The target is the BRCT domain of DNA ligase from Mesoplasma florum: NTESTISEKSFVITGTLSESRDYFKDIIELNNGKVIGSVSKKTDYVLAGENAGSKLTKAEELNVKVINEEEFFAILKGE

The starting binder is a nanobody (VHH) of 119 residues: QVQLQESGGGLVQSGGSLRLSCAASRNILLFKDIGWYRQAPGNQRELVASINYLGRTDYVDSVKGRFTISRDIAENTVYLQMNSLNPEDTAVYYCKGTDISARERADYWGKGTQVTVSS

Computed backbone of the complex, before any changes:
Amino acid sequence: NTESTISEKSFVITGTLSESRDYFKDIIELNNGKVIGSVSKKTDYVLAGENAGSKLTKAEELNVKVINEEEFFAILKGE
Amino acid sequence: QVQLQESGGGLVQSGGSLRLSCAASRNILLFKDIGWYRQAPGNQRELVASINYLGRTDYVDSVKGRFTISRDIAENTVYLQMNSLNPEDTAVYYCKGTDISARERADYWGKGTQVTVSS
């Protein structure tokens, strides 16, 4: 658990992904990441799907790293 | 290259027990599910038991109460405890894992381990 590439990392999920929000939330939490509702300067990642809205805009304004689904799984797998 | 390797098969008398192991070369939480399948000569490969990434299990009716699927995340291993075996359980048992990524959704299969239950 503590060896996960996303351990202690915080995520905001926005937009439409290939699976439900809960699917990604479960994966993040099982790998010791955290899912939060609002983007702040302390947010590690915004996981953005299609038609992402104001949370994506906020991430860009605050220079929070934005990743897509493919990048998320690459990070998770250590690639 | 994801690899799944089964072990623990063998010859056992009716009423006996065996424990199968499926060792993964990848963190088993990176599979949406991992399952045990079996194939007897002349038959199609059939699901026996599965465990998903949340730890939820499912069993085919013919093995409920006799077989238990479990996992050890630290060892990257999934087990099938098989109790009260009978000759109808004789088959090659395969481990299958499905990738956690929705877009890749690849299936990975082990090479199988023979289980033979004598009368």

The site is a mostly helical surface of the target. One helical stretch supplies Y23, D26, I27 and L30, another supplies E69, E70, F73, L76 and K77, and S18, E19 and E79 lie in loops. It therefore offers aromatic and aliphatic side chains, several acidic groups and a lysine. Residues are numbered sequentially along each chain, without an antibody numbering scheme. All structures and outcomes described here are computed predictions, and none has been tested by experiment.

The starting design, which serves as the first lead, uses all three binding loops. In CDR1, the binder's L30 rests against the target's L76 and K77, and its R26 lies close to that same lysine despite their like charges. In CDR2, Y53 meets the target's Y23 and L30, while L54 meets D26. In CDR3, I100 lies against the target's I27 and F73 and makes a backbone hydrogen bond to Y23, S101 touches F73, and A102 touches E19. The binder's D99 and E104 form salt bridges with K77, and its R105 forms one with E19. Every mutation below is in the binder.

Trial 1, S101D+R103D, is predicted to weaken binding. In the current lead, S101 sits against the target's F73 and R103 just reaches S18 and E69. The variant cannot be placed on the target with confidence, so its contacts are unknown. The pair makes CDR3 considerably more negative near the acidic E69, and repulsion is a plausible cause, although the effects of the two aspartates cannot be separated.

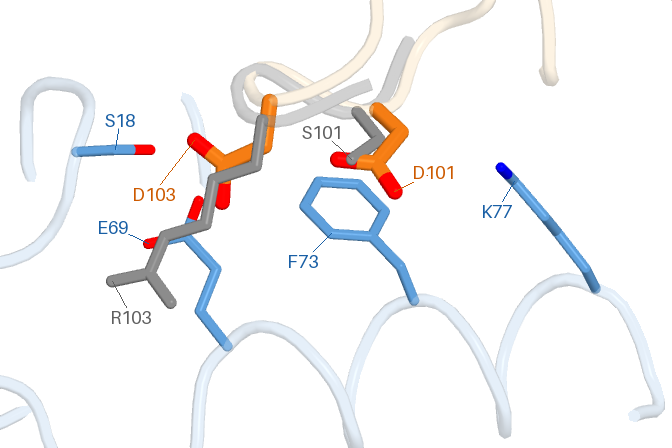
S101D+R103D near the target's S18, E69, F73 and K77, with old side chains in gray, new ones in orange and target residues in blue. Dashes in these pictures mark polar contacts in a single prediction; the discussion ignores those that don't recur across predictions.

With L54F in trial 2, predicted binding is weaker. The CDR2 leucine lies against the target's D26, and with phenylalanine in its place no reliable binding mode emerges. Both residues are hydrophobic, so the difficulty may be one of shape: a broad, rigid ring could be harder to fit against this helix than an aliphatic chain.

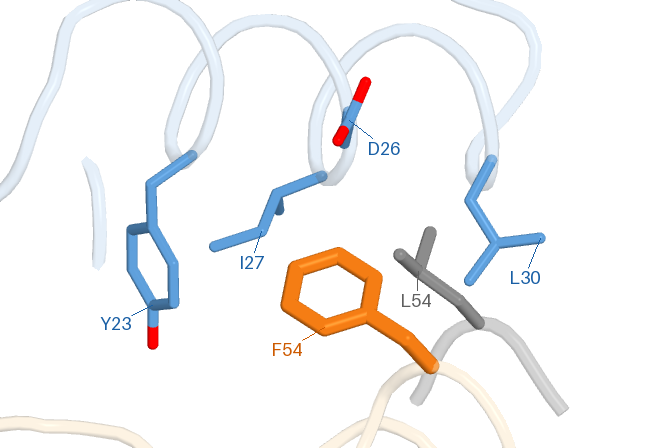
L54F with the target's Y23, D26, I27 and L30.

Trial 3 introduces I100F+S101F, and predicted binding weakens. The original CDR3 residues both contact the target's F73, and I100 also touches I27 and hydrogen-bonds to Y23 through its backbone. The position of the mutant on the target is uncertain. Two adjacent rings may be too bulky for a stretch of loop that already lies close to the surface, but either one could be responsible.

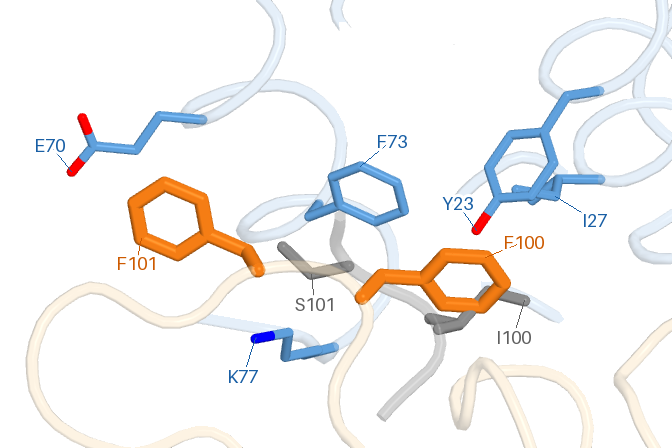
I100F+S101F with the target's Y23, I27, E70, F73 and K77.

I100T, in trial 4, is predicted to weaken binding. Threonine keeps the branched shape of isoleucine and could in principle make the same backbone hydrogen bond to the target's Y23, but it is shorter and brings a hydroxyl to the nonpolar I27 and F73. No dependable model of the complex results. Taken with trial 3, this suggests that position 100 needs a hydrophobic side chain of about the size of isoleucine.

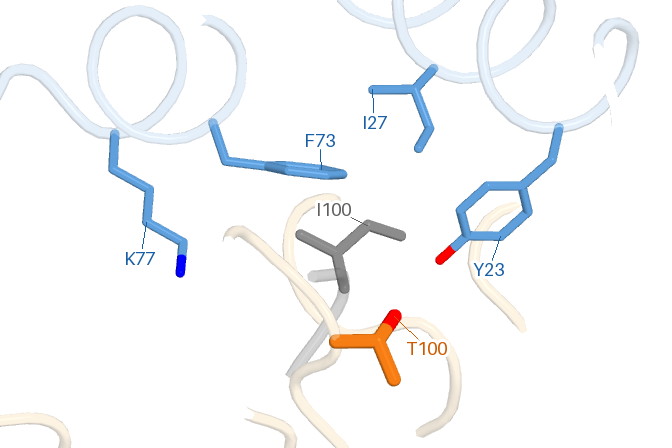
I100T, laid onto the earlier design's pose, with the target's Y23, I27, F73 and K77.

In trial 5, Y53D+S101I makes predicted binding much weaker. The CDR2 tyrosine that covers the target's Y23 and L30 becomes a short acid, and the serine beside F73 becomes a larger hydrophobe. The variant finds no well-defined placement. A carboxylate would be a poor partner for this nonpolar patch, particularly with the target's D26 nearby, though the isoleucine may share in the loss.

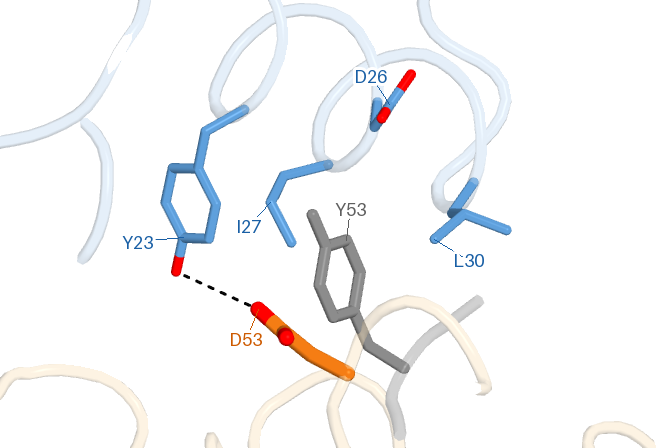
Y53D with the target's Y23, D26, I27 and L30.

Trial 6 combines K32Q+Y53M and gives weaker predicted binding. In the current lead, K32 of CDR1 only grazes the target's E19 and Y23, while Y53 contacts Y23 and L30. Glutamine removes a positive charge near a glutamate, and methionine replaces a flat ring with a flexible chain. Either change could matter, and the modelled complex is too uncertain to distinguish them.

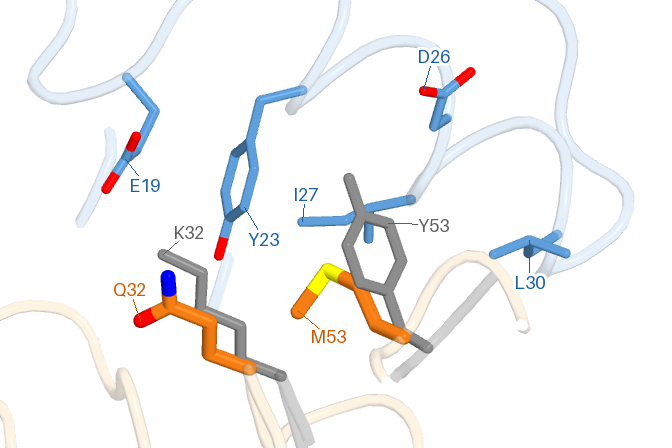
K32Q+Y53M with the target's E19, Y23, D26, I27 and L30.

Predicted binding is weaker with Y53P in trial 7. Proline lacks the reach that lets tyrosine meet the target's Y23 and L30, and it also restricts the CDR2 backbone. Again the binder's placement is unresolved. Because this mutation comes alone, it ties the loss to position 53, whether through the missing ring or an altered loop.

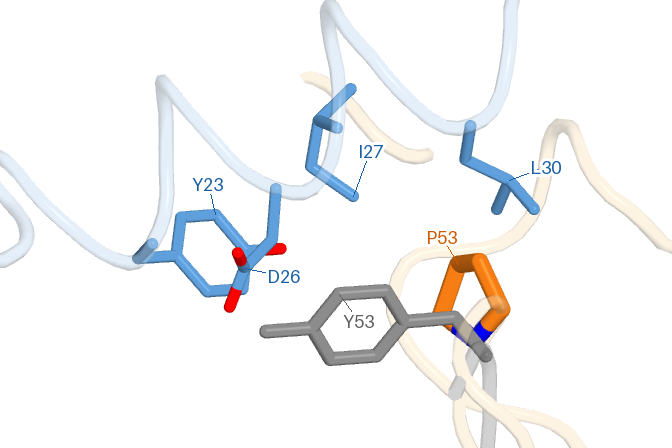
Y53P with the target's Y23, D26, I27 and L30.

Trial 8, Y53F+S101D, is predicted to strengthen binding greatly, and both mutations are carried forward in the new lead. F53 keeps the tyrosine's contacts with the target's Y23 and L30 and adds D26 and I27, while D101 touches F73 as the serine did. The rest of the interface adjusts: the binder's L54 reaches the target's L30, and R103 settles against S18 and forms a salt bridge with E69. The salt bridges from E104 to K77 and from R105 to E19 are lost.

A reasonable inference is that the ring, without its hydroxyl, seats more fully on the helix, but neither mutation is tested alone. The result does show that aspartate at 101 can be accommodated, which casts suspicion on R103D in trial 1.

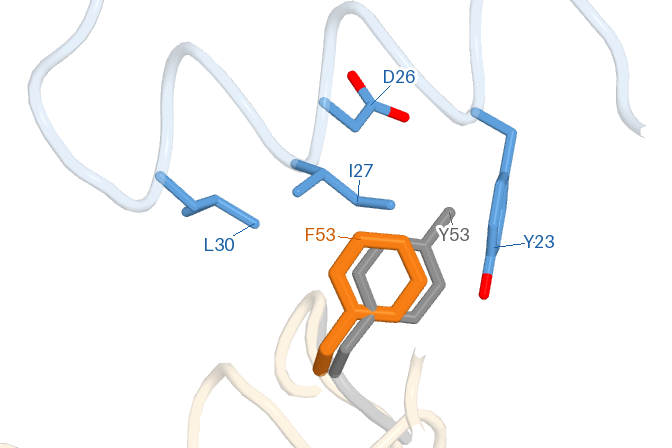
Y53F with the target's Y23, D26, I27 and L30.

In trial 9, D99S is predicted to weaken binding sharply. The CDR3 aspartate forms a salt bridge with the target's K77, whereas the uncharged serine makes no lasting contact with the target. The binder's E104 resumes its own salt bridge to K77, yet this does not make up the loss. The location of the charge pair appears to matter, since an acid further along the loop is no substitute.

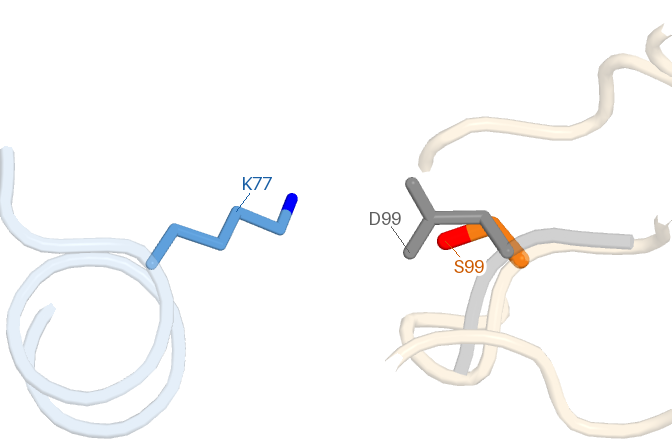
D99S with the target's K77.

L30E+R103Q gives weaker predicted binding in trial 10. Glutamate at the binder's position 30 still touches the target's K77, but forms no salt bridge with it and loses the leucine's contact with L76. Q103 remains against E69 while giving up the salt bridge and the contact with S18. The binder's L54 also loses touch with the target's L30. Nonpolar contact and a charge pair disappear together, so the cost cannot be assigned to one mutation.

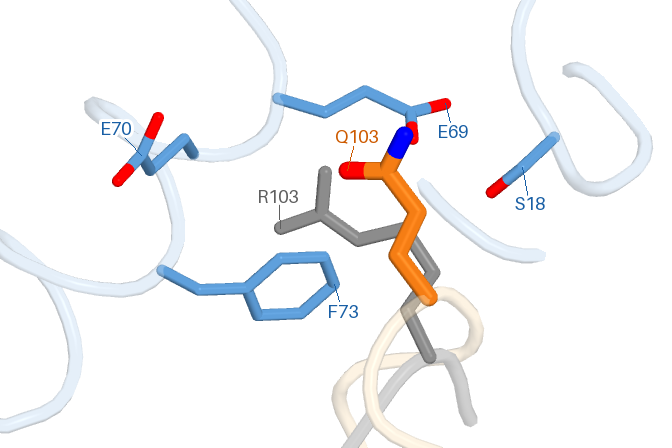
R103Q with the target's S18, E69, E70 and F73.

Trial 11 makes D101T+E104D, and predicted binding is weaker. T101 keeps the contact with the target's F73 and adds a hydrogen bond to K77, and the binder's A102 also comes to touch F73. Meanwhile the shorter D104 loses the glutamate's marginal contact with K77, and R103 no longer lies snugly against S18 and E69. CDR3 may have shifted at the arginine's expense. A new hydrogen bond does not guarantee a better interface overall.

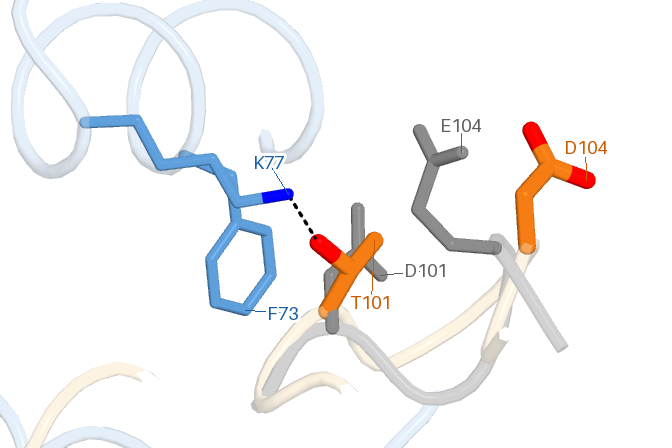
D101T+E104D with the target's F73 and K77.

N27H, in trial 12, leaves predicted binding about the same, and the current lead stays. The CDR1 asparagine only brushes the target's N31, and histidine makes no consistent contact. This peripheral interaction seems to contribute little.

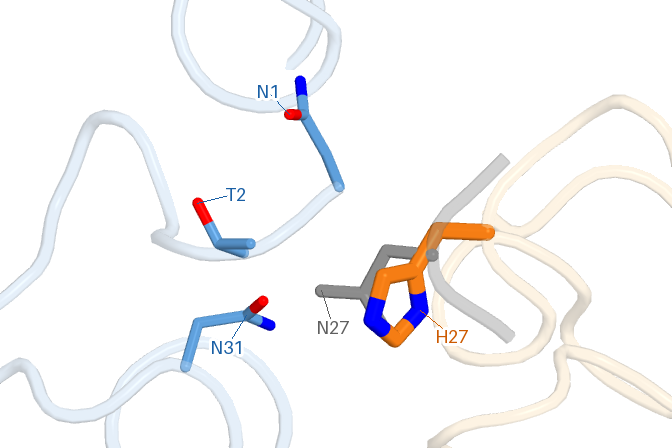
N27H with the target's N1, T2 and N31.

Predicted binding is stronger with L54I+A102P in trial 13, and this variant becomes the current lead. I54 keeps the contact with the target's D26 but, in this model, loses the one with L30. In CDR3, A102 scarcely reaches the target's E19, whereas P102 lies against E19, Y23 and F73. The proline ring supplies nonpolar surface for the aromatic residues and may also steady the loop. The contacts make it the likelier source of the gain, although the pair is only tested together.

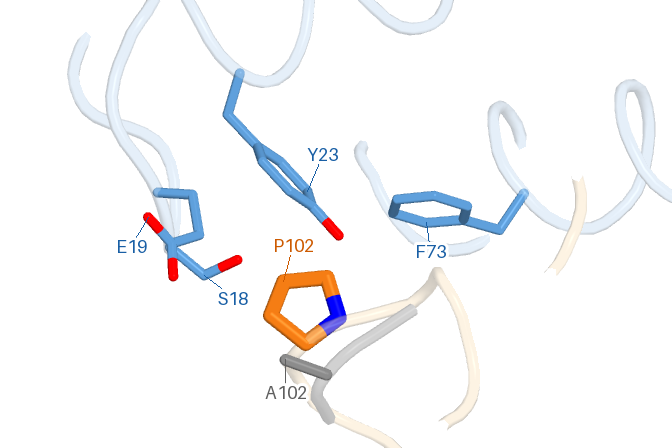
A102P with the target's S18, E19, Y23 and F73.

Trial 14, L29I+L30F, makes essentially no difference to predicted binding and is not kept. The binder's I29 touches the target's L30 as the leucine did, and its F30 retains the contacts with L76 and K77. The binder's I100 gains a packing contact with Y23, without evident benefit. This part of CDR1 seems to accept different hydrophobic shapes.

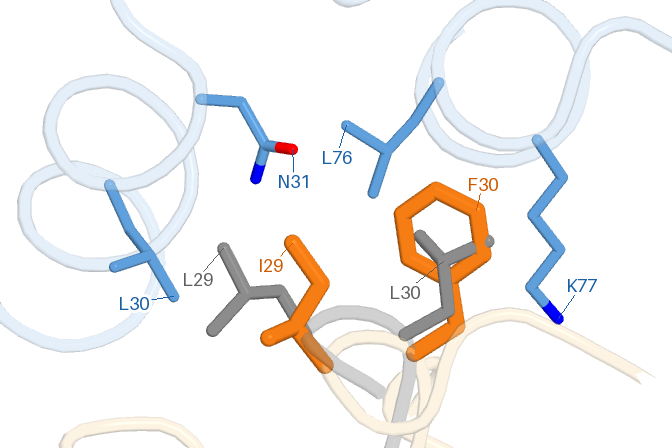
L29I+L30F with the target's L30, N31, L76 and K77.

With A106K in trial 15, predicted binding is about unchanged, and the alanine remains. Neither residue at this CDR3 position holds a contact with the target. The site has several acidic groups, but an added positive charge apparently offers little when it does not reach one.

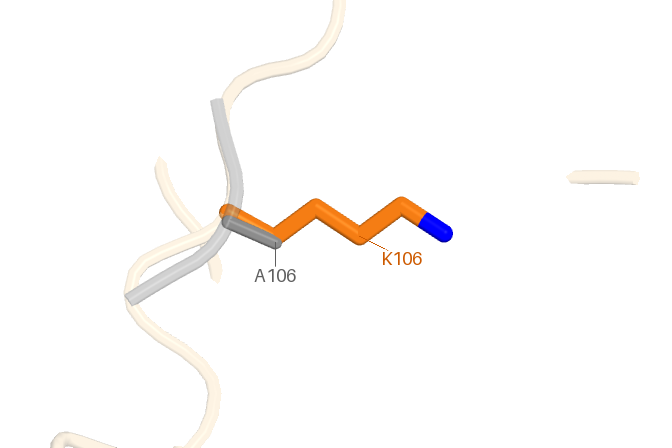
A106K, with no target residue close enough to be drawn.

F53H is predicted to weaken binding in trial 16. Phenylalanine spans the target's Y23, D26, I27 and L30, while histidine keeps only Y23. Its ring is smaller and more polar, which probably suits the aliphatic I27 and L30 poorly. Aromatic character alone therefore seems insufficient at position 53, where size and hydrophobicity also count.

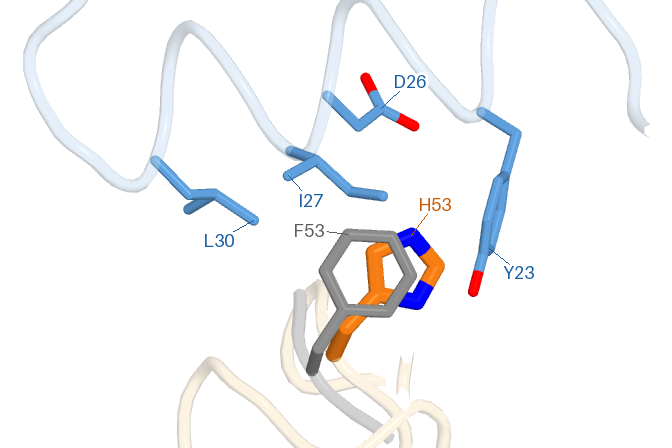
F53H with the target's Y23, D26, I27 and L30.

In trial 17, E104L is predicted to strengthen binding and is carried forward in the new lead. Glutamate and leucine alike make only glancing contact with the target's K77, so the contacts do not explain the gain. The glutamate's salt bridge is already absent in the preceding lead, and shedding an unpaired negative charge near an acidic surface may help, but that is conjecture.

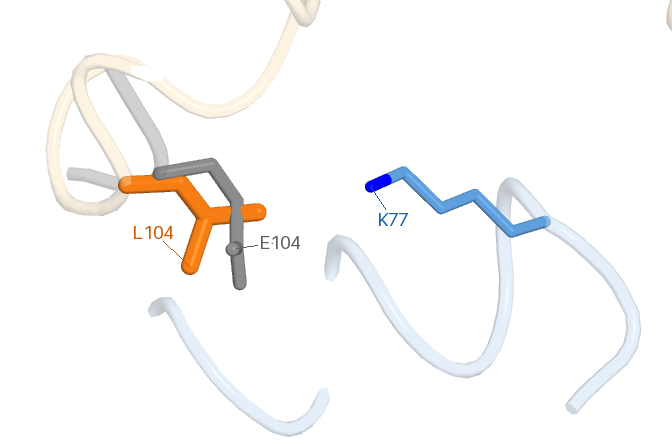
E104L with the target's K77.

Trial 18 brings K32R+F53P, and predicted binding is far weaker. The binder's K32 by now forms a salt bridge with the target's E19 and lies against Y23, and arginine preserves both interactions. P53, however, gives up the phenylalanine's broad contact with Y23, D26, I27 and L30, retaining only a faint touch on L30. This points to the proline as the main cause, in agreement with trial 7, although the arginine is not assessed separately.

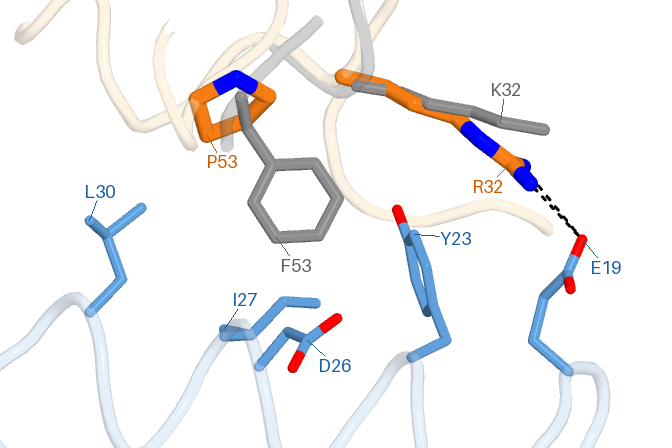
K32R+F53P with the target's E19, Y23, D26, I27 and L30.

D58N+A106K, in trial 19, has no appreciable effect on predicted binding, so the current lead stands. Neither position 58 in CDR2 nor position 106 in CDR3 has a persistent target contact before or after mutation. As in trial 15, making the binder more positive away from the interface brings no evident advantage.

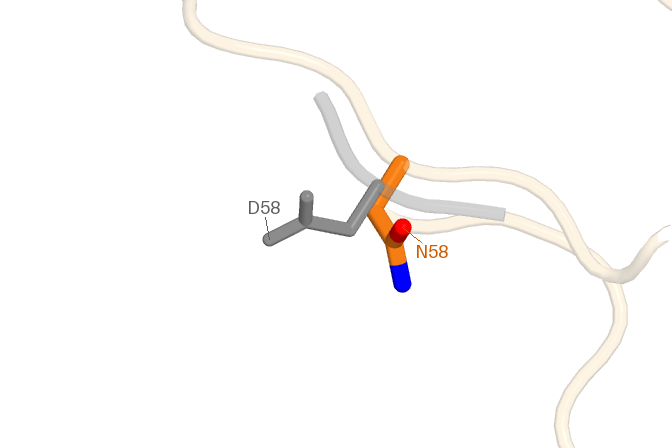
D58N, with no target residue close enough to be drawn.

The best design overall is the lead from trial 17, which carries Y53F+L54I+S101D+A102P+E104L. Its predicted binding is much stronger than that of the starting design, and its interface is modelled with confidence.

Its sequence is: QVQLQESGGGLVQSGGSLRLSCAASRNILLFKDIGWYRQAPGNQRELVASINFIGRTDYVDSVKGRFTISRDIAENTVYLQMNSLNPEDTAVYYCKGTDIDPRLRADYWGKGTQVTVSS

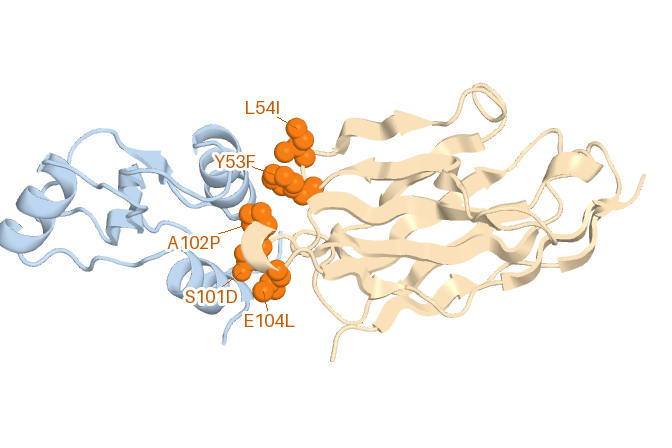
The whole final complex, with the target in pale blue, the binder in pale orange and the side chains that differ from the start as orange spheres.

In the model of this design, I54 touches the target's L30 as well as D26, and R103 lies against E69 and E70 without a salt bridge. Like charges remain close together between the binder's R26 and the target's K77, and between the binder's D101 and the target's E69.

For this target, the predictions favor a closely fitted hydrophobic center bordered by well-placed charges. At the center are a phenylalanine at binder position 53, spread across the target's Y23, D26, I27 and L30, and an isoleucine at 100, which meets I27 and F73 while its backbone bonds to Y23. The best design supports them with an aliphatic residue at 54, a proline at 102 against Y23 and F73, and a hydrophobe at 30 facing L76 and K77. Among the charges, the evidence is clearest for aspartate at 99, paired with the target's K77. A basic residue at 32 near E19, arginine at 103 near E69 and aspartate at 101 are also worth keeping, though that evidence comes from combined mutations. At 104, leucine is favored over glutamate.

The predictions argue against small or polar residues or proline at 53, phenylalanine at 54, a polar or much bulkier residue at 100, and loss of the acid at 99. They give little reason to alter positions 27, 58 or 106, which lie at or beyond the edge of the interface.